Client: The site features a methionine on a strand, with glutamate and lysine in a nearby loop. It belongs to a cyclic nucleotide-binding domain-containing protein from an Acidimicrobiia bacterium.

The target sequence: MRHKDAKLELLRAVPLFANLDDGELADVGRHADEVSVGEGKVLVTQDTSGNSFYVIIEGRADVMKDGQKLAELGDGDFLGEMALLEDLPRSATVVTTAPTRVLEMHRRDFSSVLDSAPHLARKMLATLAHRLRHADEQLVT

The starting nanobody: QVQLQESGGGLVQAGGSLRLSCAVSGITVSSAVMYWYRQAPGKQRELVAIITRGGGIDYADSAKGRFTISRDNTKNTVYLQMDNLKPEDTAVYYCNAVDGRDSYWGQGTQVTVSS

Folding the sequences together gives this model.
């Protein structure tokens, strides 16, 4: 109904936030800003440190690695989830291929939320542990 | 056969300008996303500039304000105008075209900026 509710639905689809309740998700979402960019905007550059996580509200982007297109991103897709937690070089370049609206969240703002609300950090650790268990099962098979 | 041929590199003094060209055959430049990359000795290849099918343009931070990418559809050619060149811009410059999942590279052109 409201713009805030649509933002929360997009964020709920992000695996790192999947176990957050509505109030917790709203707290995290206060640090996600809507940004409109044109076609051809480089959101993330391979082999550079990045500070931002993005969710595509509406638009299109290409994921590029070493000059090869690996994937296309569209509405509801996200990138840079791990950039919220660690400062490592980006593994790919992401460039918009249509006018695109994104939710952008900066690692610094997210870190502040975690520092003030340790229960969110514990929920996210549980989520990551579950994902790690699934990844180990797939590697064995 | 898709071919990309870079030209316009050379030796230039710091503060100078060069214009690189990427002549494309086998595809139409406006049907692909076109990139300029560069690779300095001992460094990884890095993005310099992009022009999309719809004409969207962006630059690496190191190139902003100094370099200009453009496209001439009648000559099927992409350009990189490089102004106020610095020794740090010394690299082999590569043109890259991405058309769907297909990626094509030129052989590169050397740019050397002396002080």
């Amino acid at each position: 109904m409201r713009h805030k509710d649509a933002k929360l639905e997009l964020l709920r689809a992000v695996p790192l936030f999947a176990n957050l309740d509505d109030g917790e998700l709203a707290d995290v979402g206060r640090h996600a800003d809507e940004v409109s960019v044109g076609e051809g905007k480089v959101l993330v550059t391979q082999d550079t440190s990045g500070n931002s996580f993005y969710v595509i509200i509406e638009g299109r982007a290409d994921v590029m690695k070493d000059g090869q297109k690996l994937a296309e991103l569209g509405d509801g897709d996200f990138l840079g989830e791990m950039a919220l937690l660690e400062d490592l070089p980006r593994s790919a370049t992401v460039v918009t291929t249509a006018p695109t609206r994104v939710l952008e969240m900066h690692r610094r703002d997210f870190s502040s939320v975690l520092d003030s609300a340790p229960h969110l950090a514990r929920k996210m650790l549980a989520t990551l542990a579950h994902r790690l268990r699934h990844a180990d099962e797939q590697l064995v098979t | 056969q898709v071919q990309l041929q870079e030209s316009g590199g050379g030796l230039v003094q710091a503060g100078g300008s060069l214009r690189l060209s990427c002549a494309v055959s086998g595809i139409t430049v406006s049907s692909a996303v076109m990139y300029w990359y560069r690779q300095a000795p001992g460094k990884q290849r890095e993005l310099v500039a992009i022009i999309t099918r719809g004409g969207g343009i962006d630059y690496a931070d190191s190139a902003k304000g100094r370099f200009t990418i453009s496209r001439d559809n009648t000559k099927n050619t992409v350009y990189l105008q490089m102004d106020n060149l610095k020794p740090e811009d010394t690299a082999v410059y590569y043109c890259n075209a991405v058309d769907g999942r297909d990626s094509y590279w030129g052989q590169g052109t050397q740019v050397t900026v002396s002080s």

Consultant: Every structure and binding effect here comes from computation rather than measurement. Numbering is sequential along each chain, not by an antibody scheme. Each round mutates the incumbent, the best binder so far.

Client: Round one makes Ile50Val, Thr52Ala, Gly56Asn and Ser103Thr. Ile50 packs against target Val95, Thr52 hydrogen-bonds to Glu39, Gly56 grazes that loop, and Ser103 contacts Gly67 and Gln68. Does the variant retain less affinity?

Consultant: No, it is predicted to hold more, and becomes the incumbent. Ala52 still rests on target Glu39, while Val50 and Thr103 make only light contact. Asn56, Arg53 and Gly100 gain hydrogen bonds to target Glu39, Thr97 and Lys69 respectively. These may explain the gain, though no mutation is isolated.

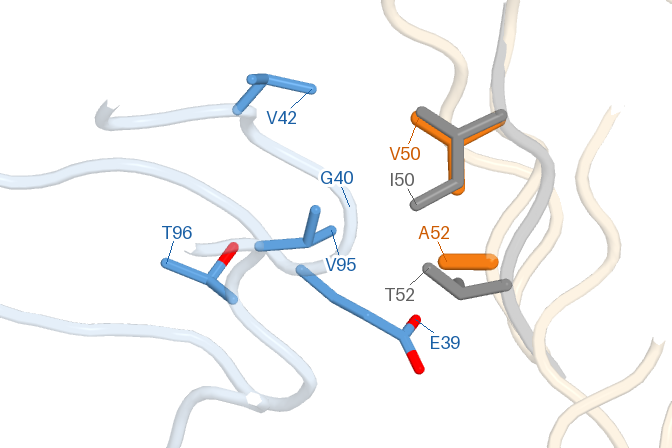
Thr52Ala and Ile50Val near target Glu39, Val42 and Val95, with old side chains gray, new ones orange and target residues blue. These views use one predicted model apiece and draw its polar contacts as dashes; the text counts only contacts that most of the models share.

Client: Asp99, in CDR3, has no steady target contact. What does Asp99Arg do to affinity?

Consultant: It raises predicted affinity and is kept. Arg99 makes no steady contact either, but binder Asn96 now hydrogen-bonds to the target's Gly67 backbone, suggesting an indirect effect.

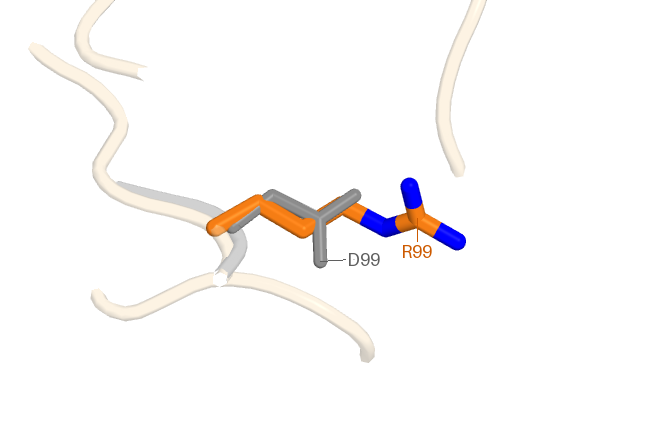
Asp99Arg, with no target residue close enough to draw.

Client: What's the verdict on Tyr35Trp, Gly54Thr and Asp58Asn? Tyr35 lies against target Met64 and Val95, and Gly54's backbone bonds to Glu39. Asp58 salt-bridges Lys41 and hydrogen-bonds to Val42's backbone.

Consultant: Unfavourable, with far weaker predicted binding and no reliable pose. Losing the charge pair or crowding position 35 could be responsible.

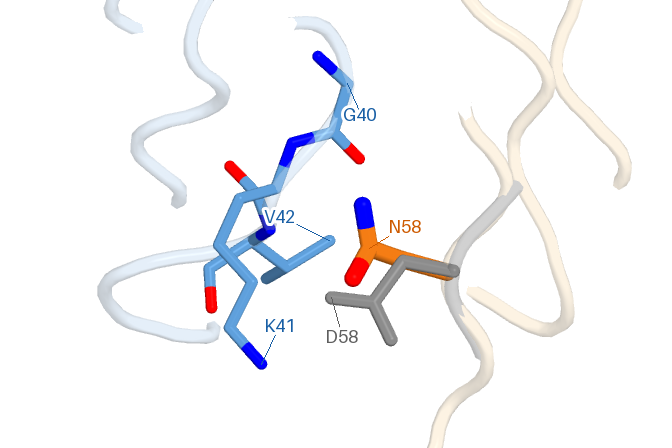
Asp58Asn near target Lys41 and Val42, overlaid on the earlier pose.

Client: Claim: Tyr35Met alone, replacing that CDR1 ring on target Met64 and Val95, makes a better binder. Agree or disagree?

Consultant: Disagree; it is predicted to bind far worse. Met35 only brushes target Met64, and the binder shifts, losing contacts with Val42 and Glu39. The flat ring probably seats the binder as a flexible chain cannot.

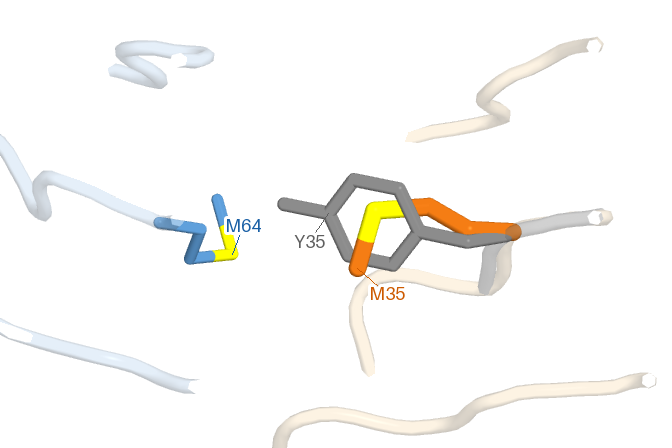
Tyr35Met beside target Met64, with the old binder overlaid on the new pose.

Client: Imagine Ala52Asn, Asn96Ser, Val98Leu and Thr103Gln together. The old residues touch target Glu39, Gly67, Met64 with Lys69, and Gln68 respectively. How would affinity compare?

Consultant: Much lower, by prediction, with no dependable pose. Three side chains grow at the interface, so crowding is plausible.

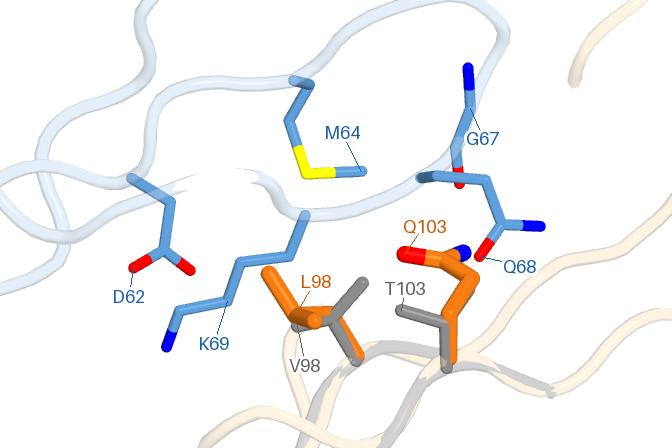
Thr103Gln and Val98Leu near target Met64, Gln68 and Lys69, overlaid on the earlier pose.

Client: Thr103 rests on target Gln68. Does binding get worse or better with Thr103Ser?

Consultant: Worse, the prediction says. Ser103 merely skims target Gly67 and Gln68, and Asn96 loses its hydrogen bond. Threonine's extra methyl may help CDR3 settle here.

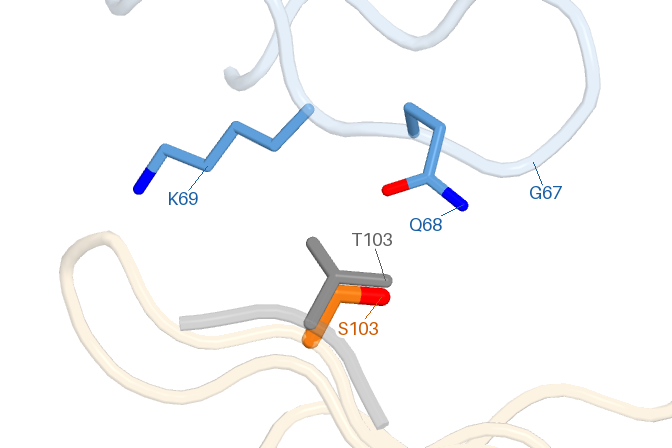
Thr103Ser beside target Gly67, Gln68 and Lys69.

Client: Val33 grazes target Thr97, Val98 packs against Met64 and Lys69, and Gly100's backbone bonds to Lys69. Does a variant with Val33Met, Val98Phe and Gly100Ser retain less affinity?

Consultant: Yes, far less is predicted. Met33 reaches target Glu39 and Ser100 keeps the backbone bond, but Phe98 packs only against Lys69, and Asn96's bond goes. Uncovering target Met64 may contribute.

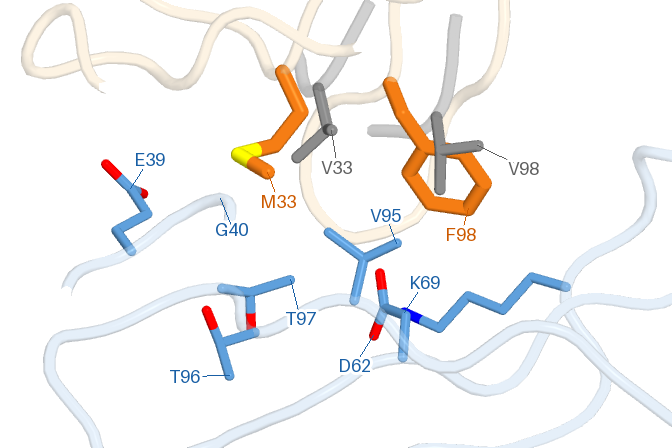
Val98Phe and Val33Met near target Glu39, Lys69 and Thr97.

Client: Gly54 bonds to target Glu39 through its backbone, Ile57 brushes Gly40, and Asn96 bonds to Gly67. What do Gly54Ser, Ile57Gly and Asn96Ser do to affinity?

Consultant: They raise it in the model, giving a new incumbent. Ser54 hydrogen-bonds to target Glu39, Gly57 still brushes Gly40, and Ser96 has no steady contact. Binder Val50 and Asp58 gain packing against target Val95 and Lys41. A hydroxyl suits a carboxylate, but the credit belongs to the set.

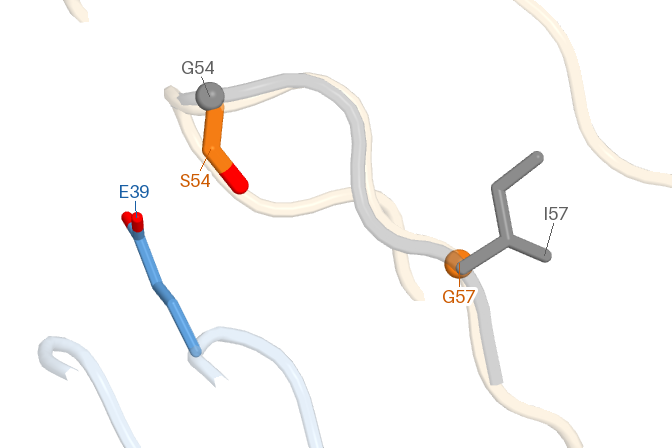
Gly54Ser and Ile57Gly near target Glu39.

Client: What's the verdict on Gly57Gln, where glycine hardly touches target Gly40?

Consultant: Neutral. Predicted binding is about unchanged, so the incumbent stays. Gln57 makes equally little contact, which probably explains the tolerance.

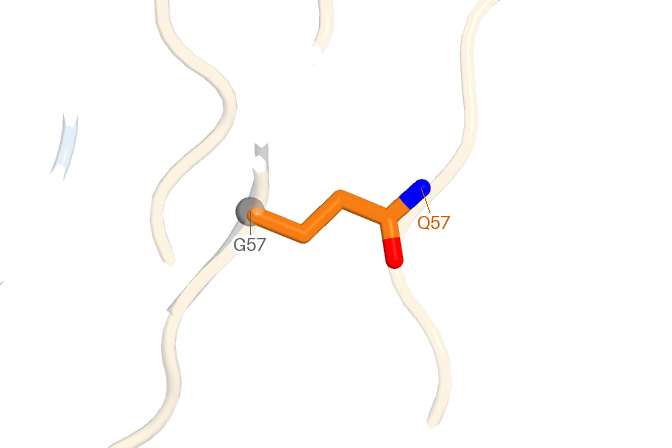
Gly57Gln, with no target residue close enough to draw.

Client: Claim: Ser54Asn, replacing the serine bonded to target Glu39, makes a better binder. Agree or disagree?

Consultant: Disagree; it is predicted to be about equal, and serine stays. Asn54 packs against target Glu39 and bonds to it through the backbone, apparently an even trade.

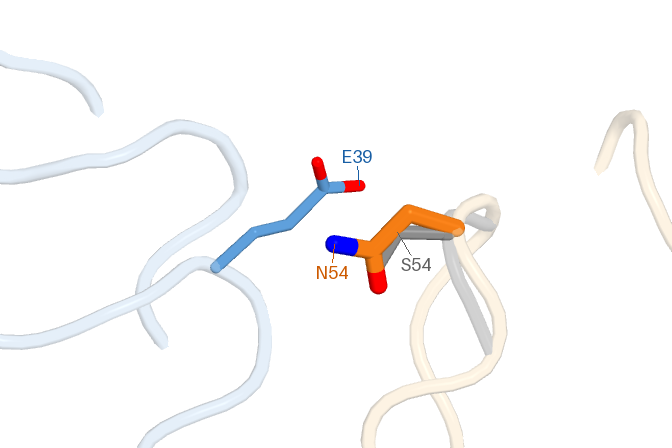
Ser54Asn beside target Glu39.

Client: Imagine Arg53Gly, Asn56Lys and Thr103Ile. Arg53 hydrogen-bonds to target Glu39 and Thr97, Asn56 to Glu39's backbone, and Thr103 now just skims Gly67 to Lys69. How would affinity compare?

Consultant: Predicted affinity is lower. Ile103 packs against target Gln68 and Gly53 keeps the backbone bond to Glu39, but the Thr97 bond goes. Lys56 finds no steady partner, and Ser54 loses its bond too. A thinner CDR2 network is the likely cost.

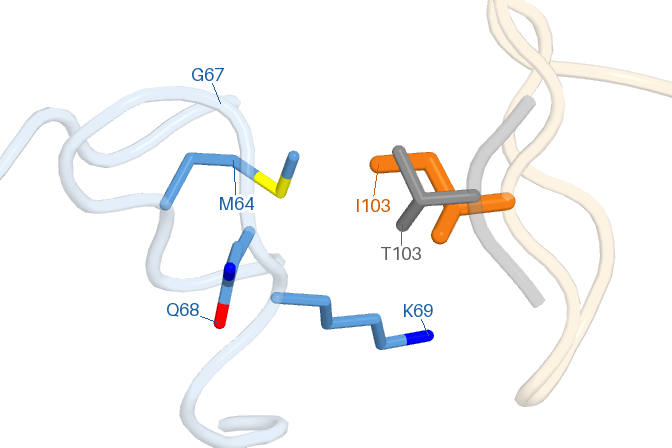
Thr103Ile near target Gly67, Gln68 and Lys69.

Client: Ser54 bonds to target Glu39, Asp58 to Lys41 and Val42, and Gly100 to Lys69. Does binding get worse or better with Ser54His, Asp58Trp and Gly100Leu?

Consultant: Much worse, by prediction, and no convincing pose emerges. All three add bulk, and tryptophan cannot replace the salt bridge, so several causes are possible.

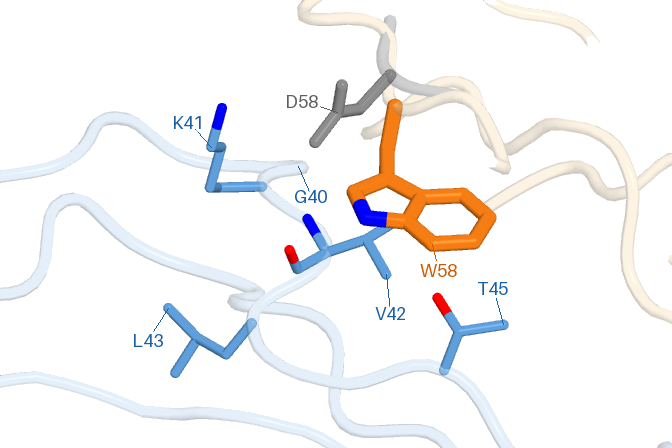
Asp58Trp near target Lys41 and Val42, overlaid on the earlier pose.

Client: Take Val33Phe, Ala52Gln, Asp58Met and Gly100Trp. The old residues meet target Thr97 faintly, Glu39, Lys41 with Val42, and Lys69. Does this variant retain less affinity?

Consultant: Yes, far less in the model, which cannot place it reliably. Lost charge and four larger side chains may both matter.

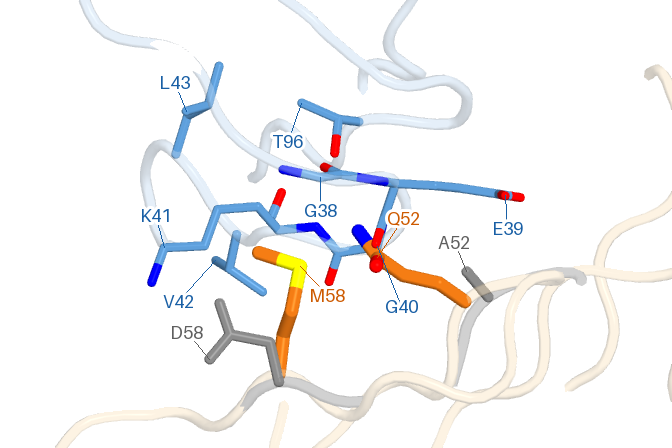
Asp58Met and Ala52Gln near target Glu39, Lys41 and Val42, overlaid on the earlier pose.

Client: Ala52 and Ser54 contact target Glu39, Asp58 pairs with Lys41, and Gly100 bonds to Lys69. What do Ala52Arg, Ser54Thr, Asp58Glu and Gly100Met do to affinity?

Consultant: They sharply reduce predicted affinity, leaving no trustworthy pose. Keeping the negative charge at 58 does not save this combination; glutamate may be too long, or the other mutations may not fit.

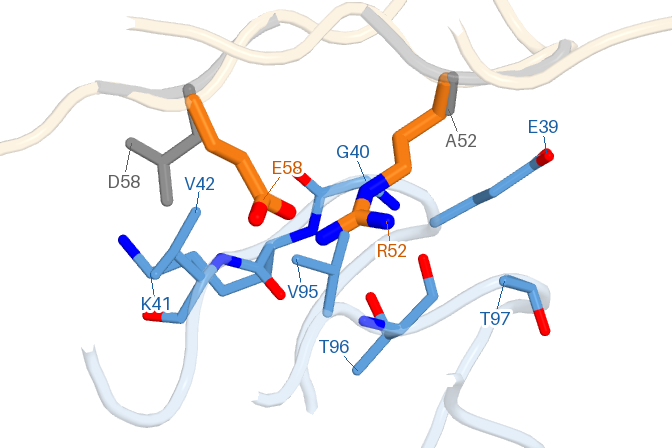
Ala52Arg and Asp58Glu near target Glu39, Lys41 and Val42, overlaid on the earlier pose.

Client: What's the verdict on Tyr35Asp, Asp58Asn and Gly100Ser? The old residues contact target Met64 and Val95, Lys41 and Val42, and Lys69.

Consultant: Strongly unfavourable for predicted binding, with no settled pose. Putting a charge against a hydrophobic patch while removing the salt bridge probably hurts twice.

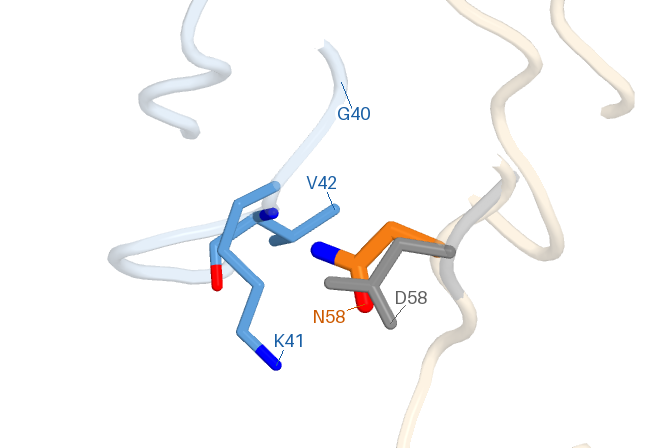
Asp58Asn beside target Gly40, Lys41 and Val42, overlaid on the earlier pose.

Client: Claim: Asp58Leu alone, replacing the partner of target Lys41 and Val42, makes a better binder. Agree or disagree?

Consultant: Disagree; it is predicted to bind far worse, without a credible pose. This isolates position 58. Leucine is roughly aspartate's shape but offers neither charge nor a side-chain hydrogen-bond acceptor, so the polar interactions appear central.

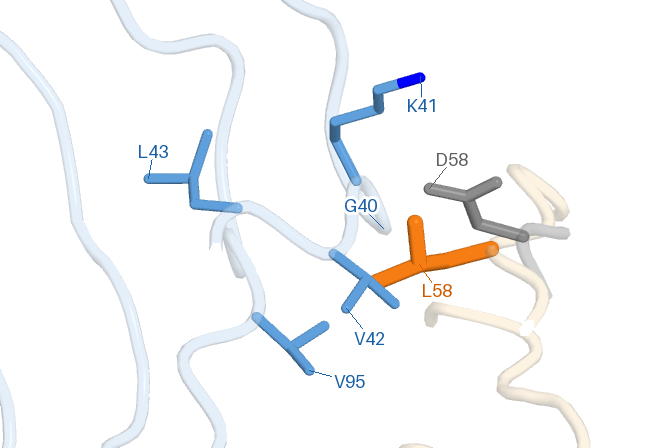
Asp58Leu near target Lys41 and Val42, overlaid on the earlier pose.

Client: Imagine Ala52Thr, Asn56Gly and Gly57Ile. Ala52 rests on target Glu39, Asn56 bonds to its backbone, and Gly57 grazes Gly40. How would affinity compare?

Consultant: It is predicted to be lower. Thr52 gains a hydrogen bond to target Glu39, but Gly56 and Ile57 only brush that loop, and Arg53 loses its bonds to Glu39 and Thr97. The new bond seemingly cannot repay those losses.

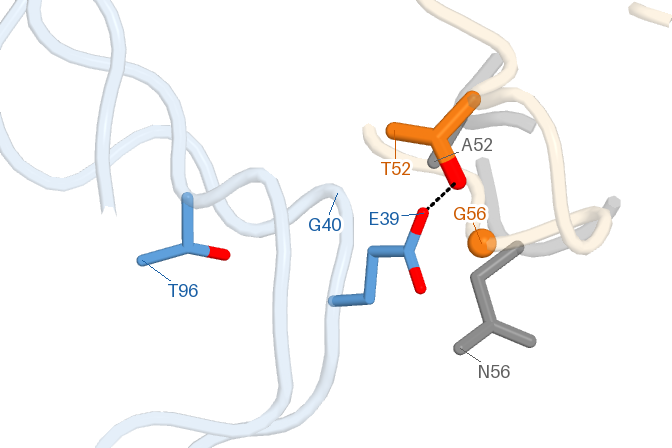
Ala52Thr and Asn56Gly near target Glu39, Gly40 and Thr96.

Client: Which design comes out best?

Consultant: Round eight's, predicted to bind far better than the start, with a confidently modelled interface. It carries Ile50Val, Thr52Ala, Gly54Ser, Gly56Asn, Ile57Gly, Asn96Ser, Asp99Arg and Ser103Thr.

Its sequence: QVQLQESGGGLVQAGGSLRLSCAVSGITVSSAVMYWYRQAPGKQRELVAVIARSGNGDYADSAKGRFTISRDNTKNTVYLQMDNLKPEDTAVYYCSAVRGRDTYWGQGTQVTVSS

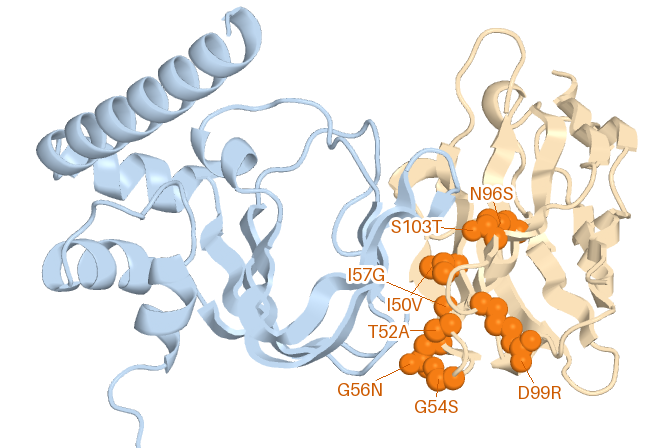
The final complex, target pale blue and binder pale orange, with side chains that differ from the start as orange spheres.

Client: What does this target want from a binder?

Consultant: The predictions favor two anchors above all: binder Asp58 against target Lys41 and Val42, and the Tyr35 ring over Met64 and Val95. Around target Glu39 they favor small Ala52 and a hydrogen-bond network from Arg53, Asn56, and serine or asparagine at 54. In CDR3 they favor arginine over aspartate at 99 and threonine over serine at 103, while position 57 tolerates glycine or glutamine.

They disfavor giving up either anchor or thinning that network. Larger residues at binder positions 33, 52, 98 and 100 also fare poorly, though only in combinations, so that warning is less certain.